An exposed phenylalanine, on a strand with a valine and an isoleucine, marked this site on large ribosomal subunit protein bL21 from an unclassified Candidatus Omnitrophota bacterium. The binder was a 122-residue nanobody, numbered sequentially along its chain. Every structure here was computed, and every binding verdict came from those modelled interfaces rather than from measurement.

Target sequence: MFSIIQIGSEQFKVTQGDVIFTNRLKSDKDKTVAIDKVLYYENGTDVRIGQPFLKDVKVTAKVVDHVLDKKVFTFKYSRRKSSSMQKGHRQKLTSLNITKITAN

Starting nanobody: EVQLVESGGGVVQPGGSLRLSCAASGFTLGDYPMYWYRQAAGIERELIASISPRGSTFYADSVKGRFTISRDNSENTMYLQMNSLRAEDTGLYYCVKLEEGYRILDEENGVWGQGTLVTVSS

The first mutant carried p.Glu100Asn, at a CDR3 glutamate with no steady partner on the target. The result was a large predicted loss, with no reliably modelled complex. The starting contacts did not explain it.

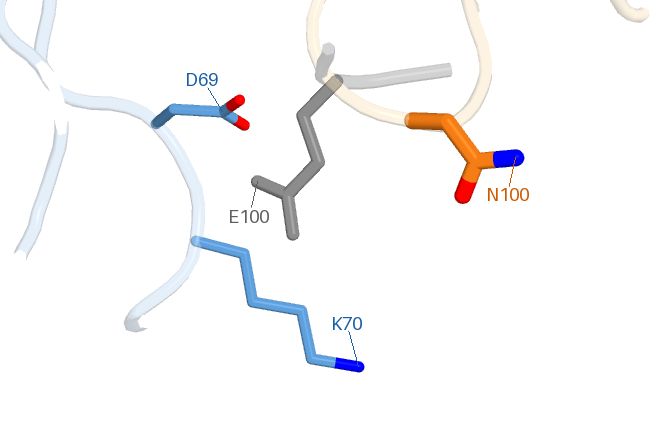
Replacement p.Glu100Asn is overlaid on the earlier pose, with the old side chain gray, the new one orange, and target Asp69 and Lys70 blue. Each close-up shows one of several predicted models, with close polar atoms joined by dashes; the description keeps to bonds found in a majority of the models.

Next, p.Thr57Gln was paired with p.Arg103Leu. In CDR2, the Thr57 backbone had hydrogen-bonded to target Lys29. In CDR3, Arg103 had formed a salt bridge with target Glu10 and a hydrogen bond to the backbone of target Phe21. The pair was predicted to diminish binding sharply, and its placement was uncertain. Leucine's side chain could supply neither polar interaction, though the replacements' effects could not be separated.

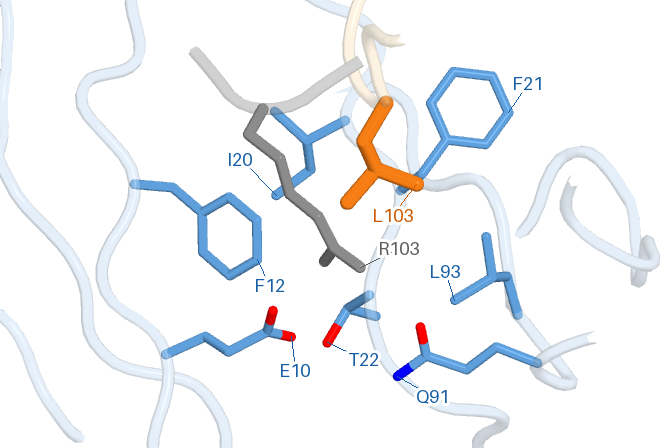
Replacement p.Arg103Leu is overlaid on the earlier pose near target Glu10, Phe21 and Leu93.

Another mutant combined p.Ser50Ala, at a CDR2 serine that grazed target Val64, with p.Arg103His, at the partner of target Glu10. It was expected to be a far weaker binder. No convincing complex emerged, perhaps because histidine, shorter and mostly neutral, was a poor substitute in a salt bridge.

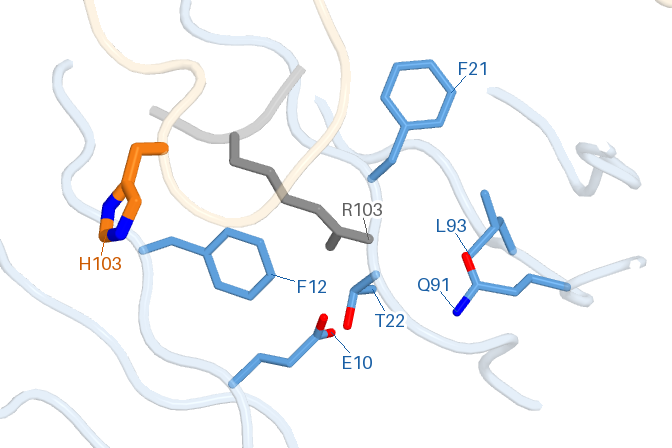
Replacement p.Arg103His is shown with target Glu10, Phe12 and Phe21.

In CDR1, p.Tyr35Leu replaced a ring that had rested against target Val19. A large predicted loss followed, leaving no dependable contacts to inspect. Leucine was hydrophobic too, so the position probably needed tyrosine's reach or flat shape.

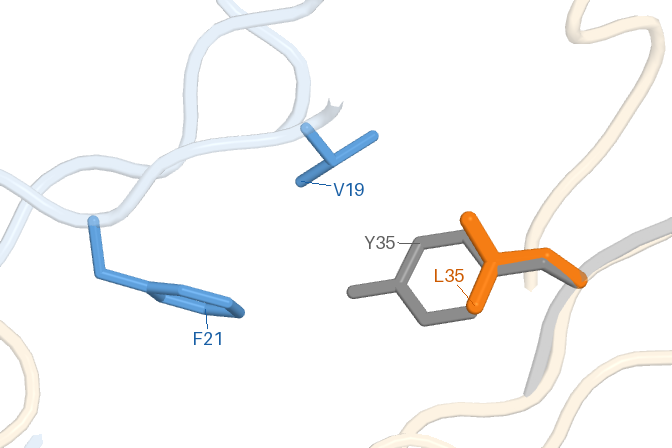
Replacement p.Tyr35Leu is overlaid on the earlier pose beside target Val19 and Phe21.

Combining p.Tyr35Leu with p.Arg103Tyr altered the residues facing target Val19, Glu10 and Phe21. This was predicted to diminish binding greatly, and the nanobody had no clear placement. Since p.Tyr35Leu had done as much alone, the mutant said little about tyrosine at 103.

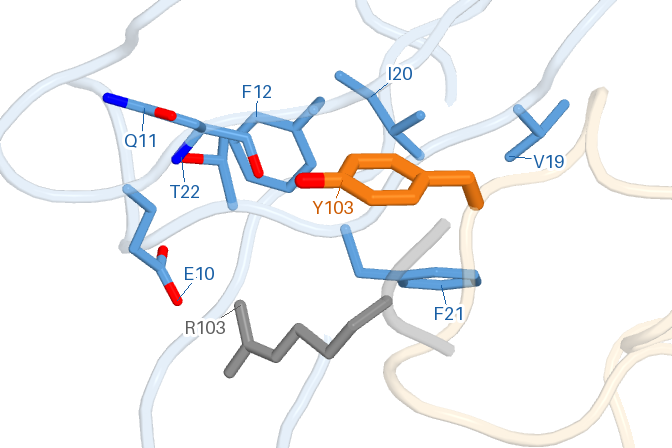
Replacement p.Arg103Tyr is overlaid on the earlier pose near target Glu10, Phe12 and Phe21.

The CDR2 replacement p.Phe58Lys removed a ring lying across target Lys62, Val63 and Val64. The mutant was expected to be a much weaker binder, and its docking was unresolved. Lysine likely gave up broad nonpolar packing while bringing positive charge toward target Lys62.

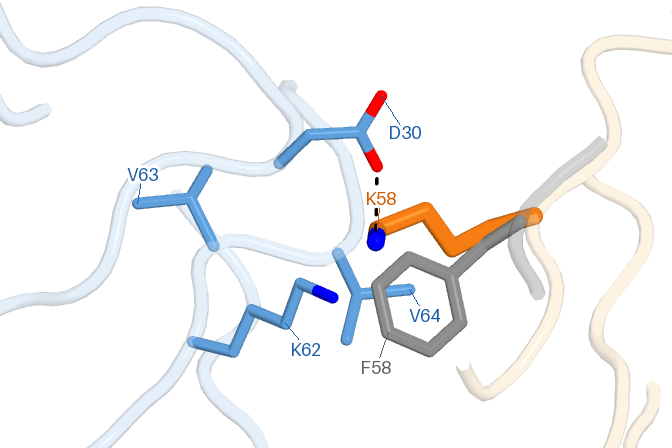
Replacement p.Phe58Lys is shown with target Asp30, Lys62, Val63 and Val64.

Against the same target patch, p.Phe58Val substituted a small, branched side chain. It too gave a large predicted loss and no trustworthy complex. Because valine was uncharged, the missing aromatic surface was the simplest explanation covering both mutants.

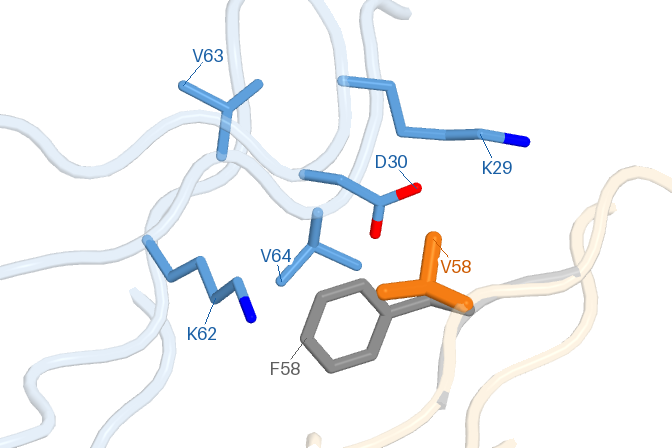
Replacement p.Phe58Val is overlaid on the earlier pose beside target Lys62, Val63 and Val64.

Then p.Phe58Thr changed that ring alongside p.Leu105Arg, at a CDR3 leucine without a consistent contact in the starting model. The predicted loss was again large, with no settled binding mode. Removing the ring could have sufficed, although the arginine might have contributed.

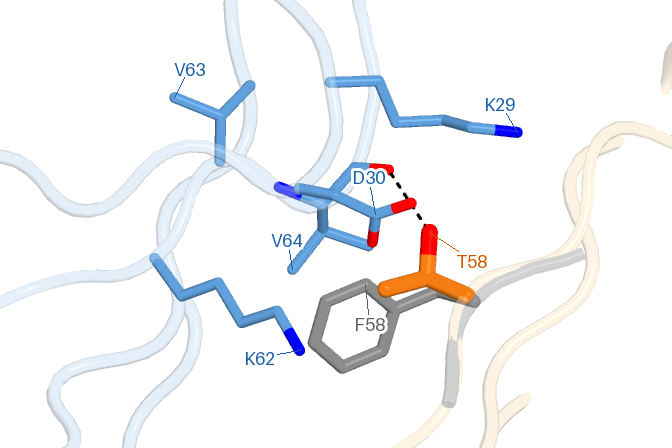
Replacement p.Phe58Thr is shown with target Lys62, Val63 and Val64.

Within CDR3, p.Gly101Lys accompanied p.Arg103Met. The glycine had no lasting target contact, while the arginine had engaged target Glu10 and Phe21. Together they were predicted to diminish binding severely. No reliable interface appeared, and either the lost salt bridge or reduced backbone freedom could have been responsible.

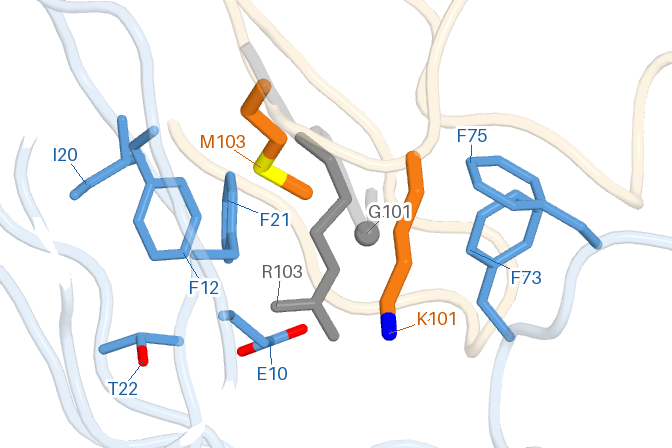
Replacements p.Arg103Met and p.Gly101Lys are shown with target Glu10, Phe21, Phe73 and Phe75.

On its own, p.Arg103Met changed the same partner of target Glu10 and Phe21. This mutant was also expected to be a far weaker binder, with no credible placement. A long, flexible side chain was apparently insufficient without arginine's charge and hydrogen-bond donors. The starting nanobody remained the running best.

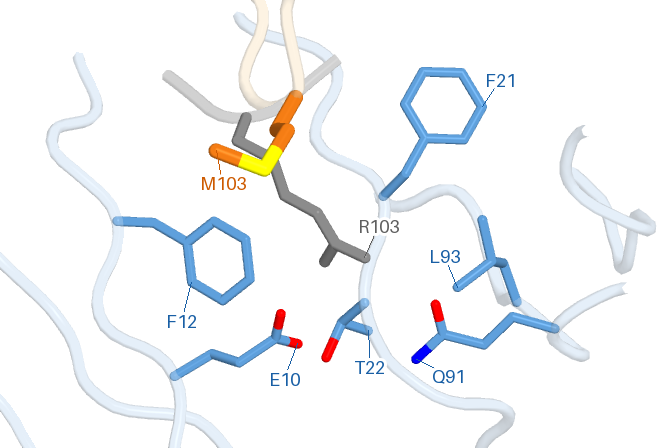
Replacement p.Arg103Met is overlaid on the earlier pose near target Glu10, Phe21 and Leu93.

With p.Leu98Ile, a CDR3 leucine touching target Phe21 became its isomer. A large predicted gain made this the running best. Isoleucine still met Phe21, but contacts shifted elsewhere. Binder Arg45 and Ile104 lost their respective salt bridge and packing with target Asp18, binder Asp106 approached that like charge, and the Arg103 side chain lost its hydrogen bond to the target backbone. These changes did not explain the gain, though they suggested that the loop had resettled.

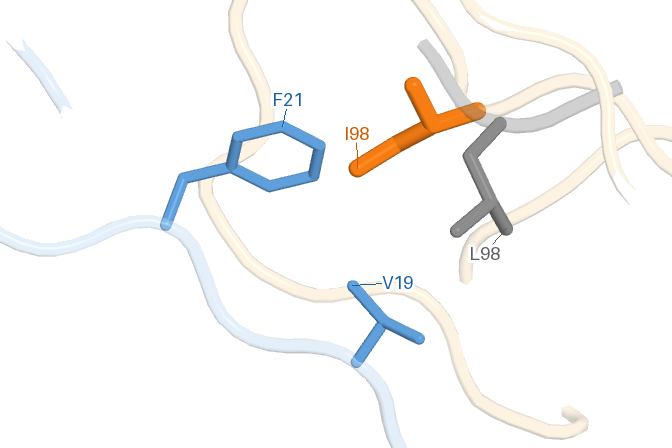
Replacement p.Leu98Ile is shown with target Val19 and Phe21.

On that background came p.Ser50Leu and p.Leu105Arg. Binder Ser50 only brushed target Val64, whereas Leu105 now lay against target Val19 and shared a backbone hydrogen bond with it. The pair brought a large predicted loss and could not be placed with confidence. Crowding at 50 or charge against the valine were both plausible causes.

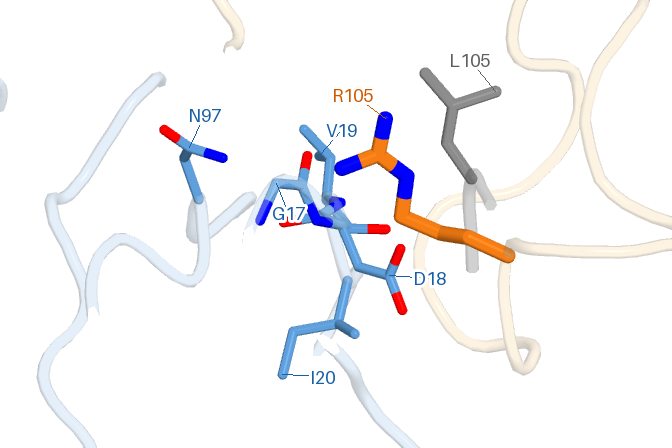
Replacement p.Leu105Arg is overlaid on the earlier pose near target Asp18, Val19 and Ile20.

The next mutant joined p.Phe58Leu to p.Arg103Asp. Binder Phe58 had covered target Lys62 and Val64. Binder Arg103 had bridged to target Glu10, hydrogen-bonded to Gln91, paired backbones with Phe21, and leaned on Phe21 and Leu93. A far weaker binder was expected, and no dependable complex was modelled. Aspartate probably repelled Glu10, but the simultaneous loss of the ring prevented assigning blame.

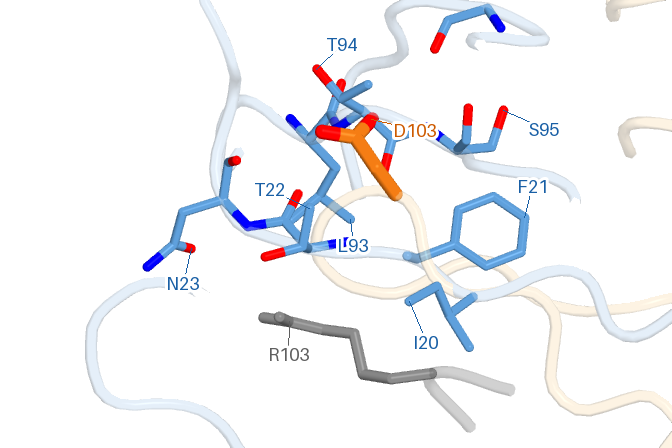
Replacement p.Arg103Asp is overlaid on the earlier pose near target Phe21, Asn23 and Leu93.

Two lysines entered CDR3 through p.Ile104Lys and p.Glu107Lys. The isoleucine had touched target Ile20, and the glutamate had no regular partner. They were predicted to boost binding, and both joined the running best. Binder Lys104 kept the Ile20 contact and added a hydrogen bond to the backbone of target Lys13, while Lys107 remained unengaged. Lysine's hydrocarbon stem and polar tip seemed suited to 104, although the overall charge shift might also have helped.

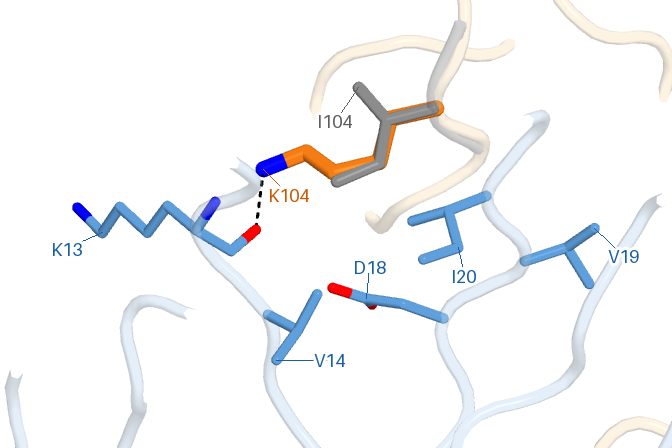
Replacement p.Ile104Lys is shown with target Lys13, Asp18 and Ile20.

Replacements p.Ser56Asp and p.Glu100Ile followed. In CDR2, Ser56 had hydrogen-bonded to target Lys29, and binder Glu100 by now formed a salt bridge with target Lys70. The outcome was a predicted loss, so neither was kept. The new aspartate sat near target Asp65, and the isoleucine merely rested against Lys70. Repulsion, the missing salt bridge, or both probably accounted for it.

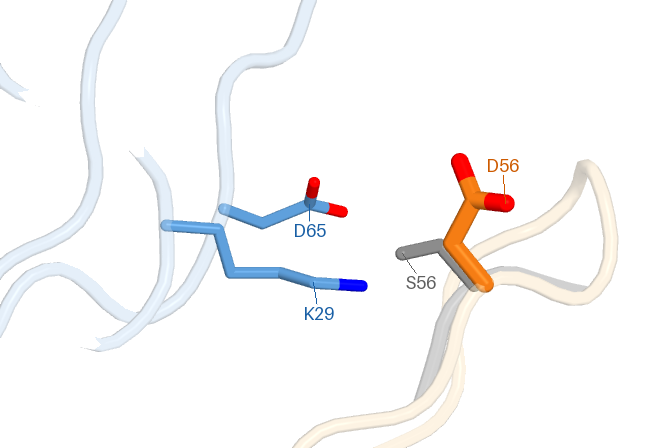
Replacement p.Ser56Asp is shown with target Lys29 and Asp65.

In CDR3, p.Ile98Leu restored the original residue facing target Phe21, while p.Glu99Lys reversed the charge of a neighbour with no stable contact. The mutant was expected to be a stronger binder and became the running best. Binder Leu98 still met Phe21, and Lys99 found no steady partner, so the contacts left the gain unexplained. The lysine may have outweighed a cost of reversion, or the preference at 98 may have depended on the surrounding loop.

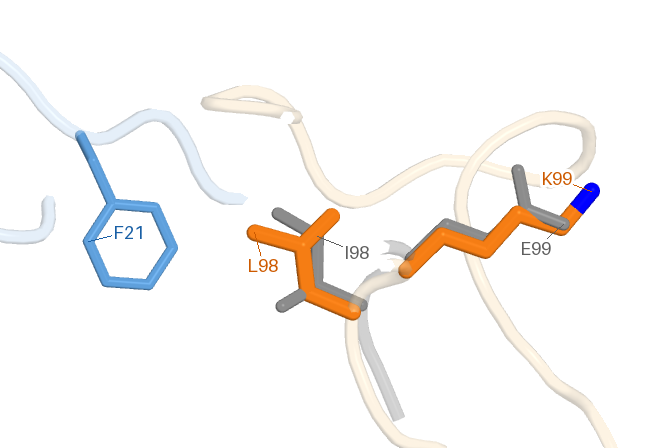
Replacements p.Ile98Leu and p.Glu99Lys are shown with target Phe21.

That mutant was the best overall, with a confidently modelled interface and a large predicted gain over the start. Its net replacements were p.Glu99Lys, p.Ile104Lys and p.Glu107Lys.

Final nanobody: EVQLVESGGGVVQPGGSLRLSCAASGFTLGDYPMYWYRQAAGIERELIASISPRGSTFYADSVKGRFTISRDNSENTMYLQMNSLRAEDTGLYYCVKLKEGYRKLDKENGVWGQGTLVTVSS

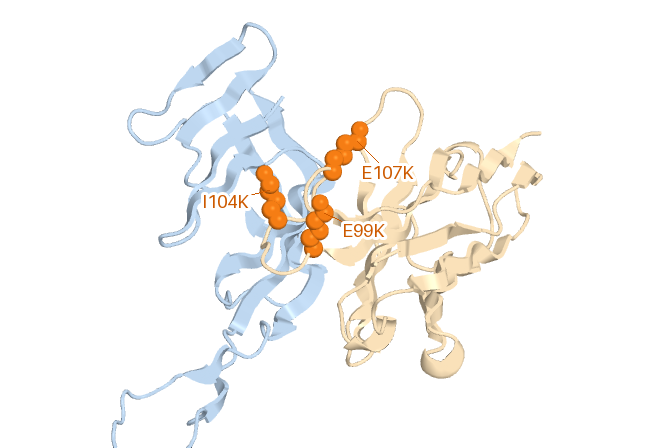
The final complex is shown with the target pale blue, the binder pale orange, and side chains differing from the start as orange spheres.

The predictions favored a binder with arginine at 103, bridging target Glu10 and Asp69, phenylalanine at 58 over target Lys62 and Val64, and tyrosine at 35 against target Val19. Along the target strand, they favored leucine or isoleucine at binder position 98 beside Phe21, with the backbones of binder residues 103 and 105 paired to Phe21 and Val19. Support for binder Lys104, Leu105 and Ser56 came only from combined replacements.

A more positive CDR3 was favored too, although the best design retained Glu100 opposite target Lys70. The predictions argued against replacing that glutamate, removing the rings at 35 or 58, or giving up the arginine at 103. More tentatively, they discouraged bulk at 50, arginine at 105, and an acidic side chain at 56 beside target Asp65.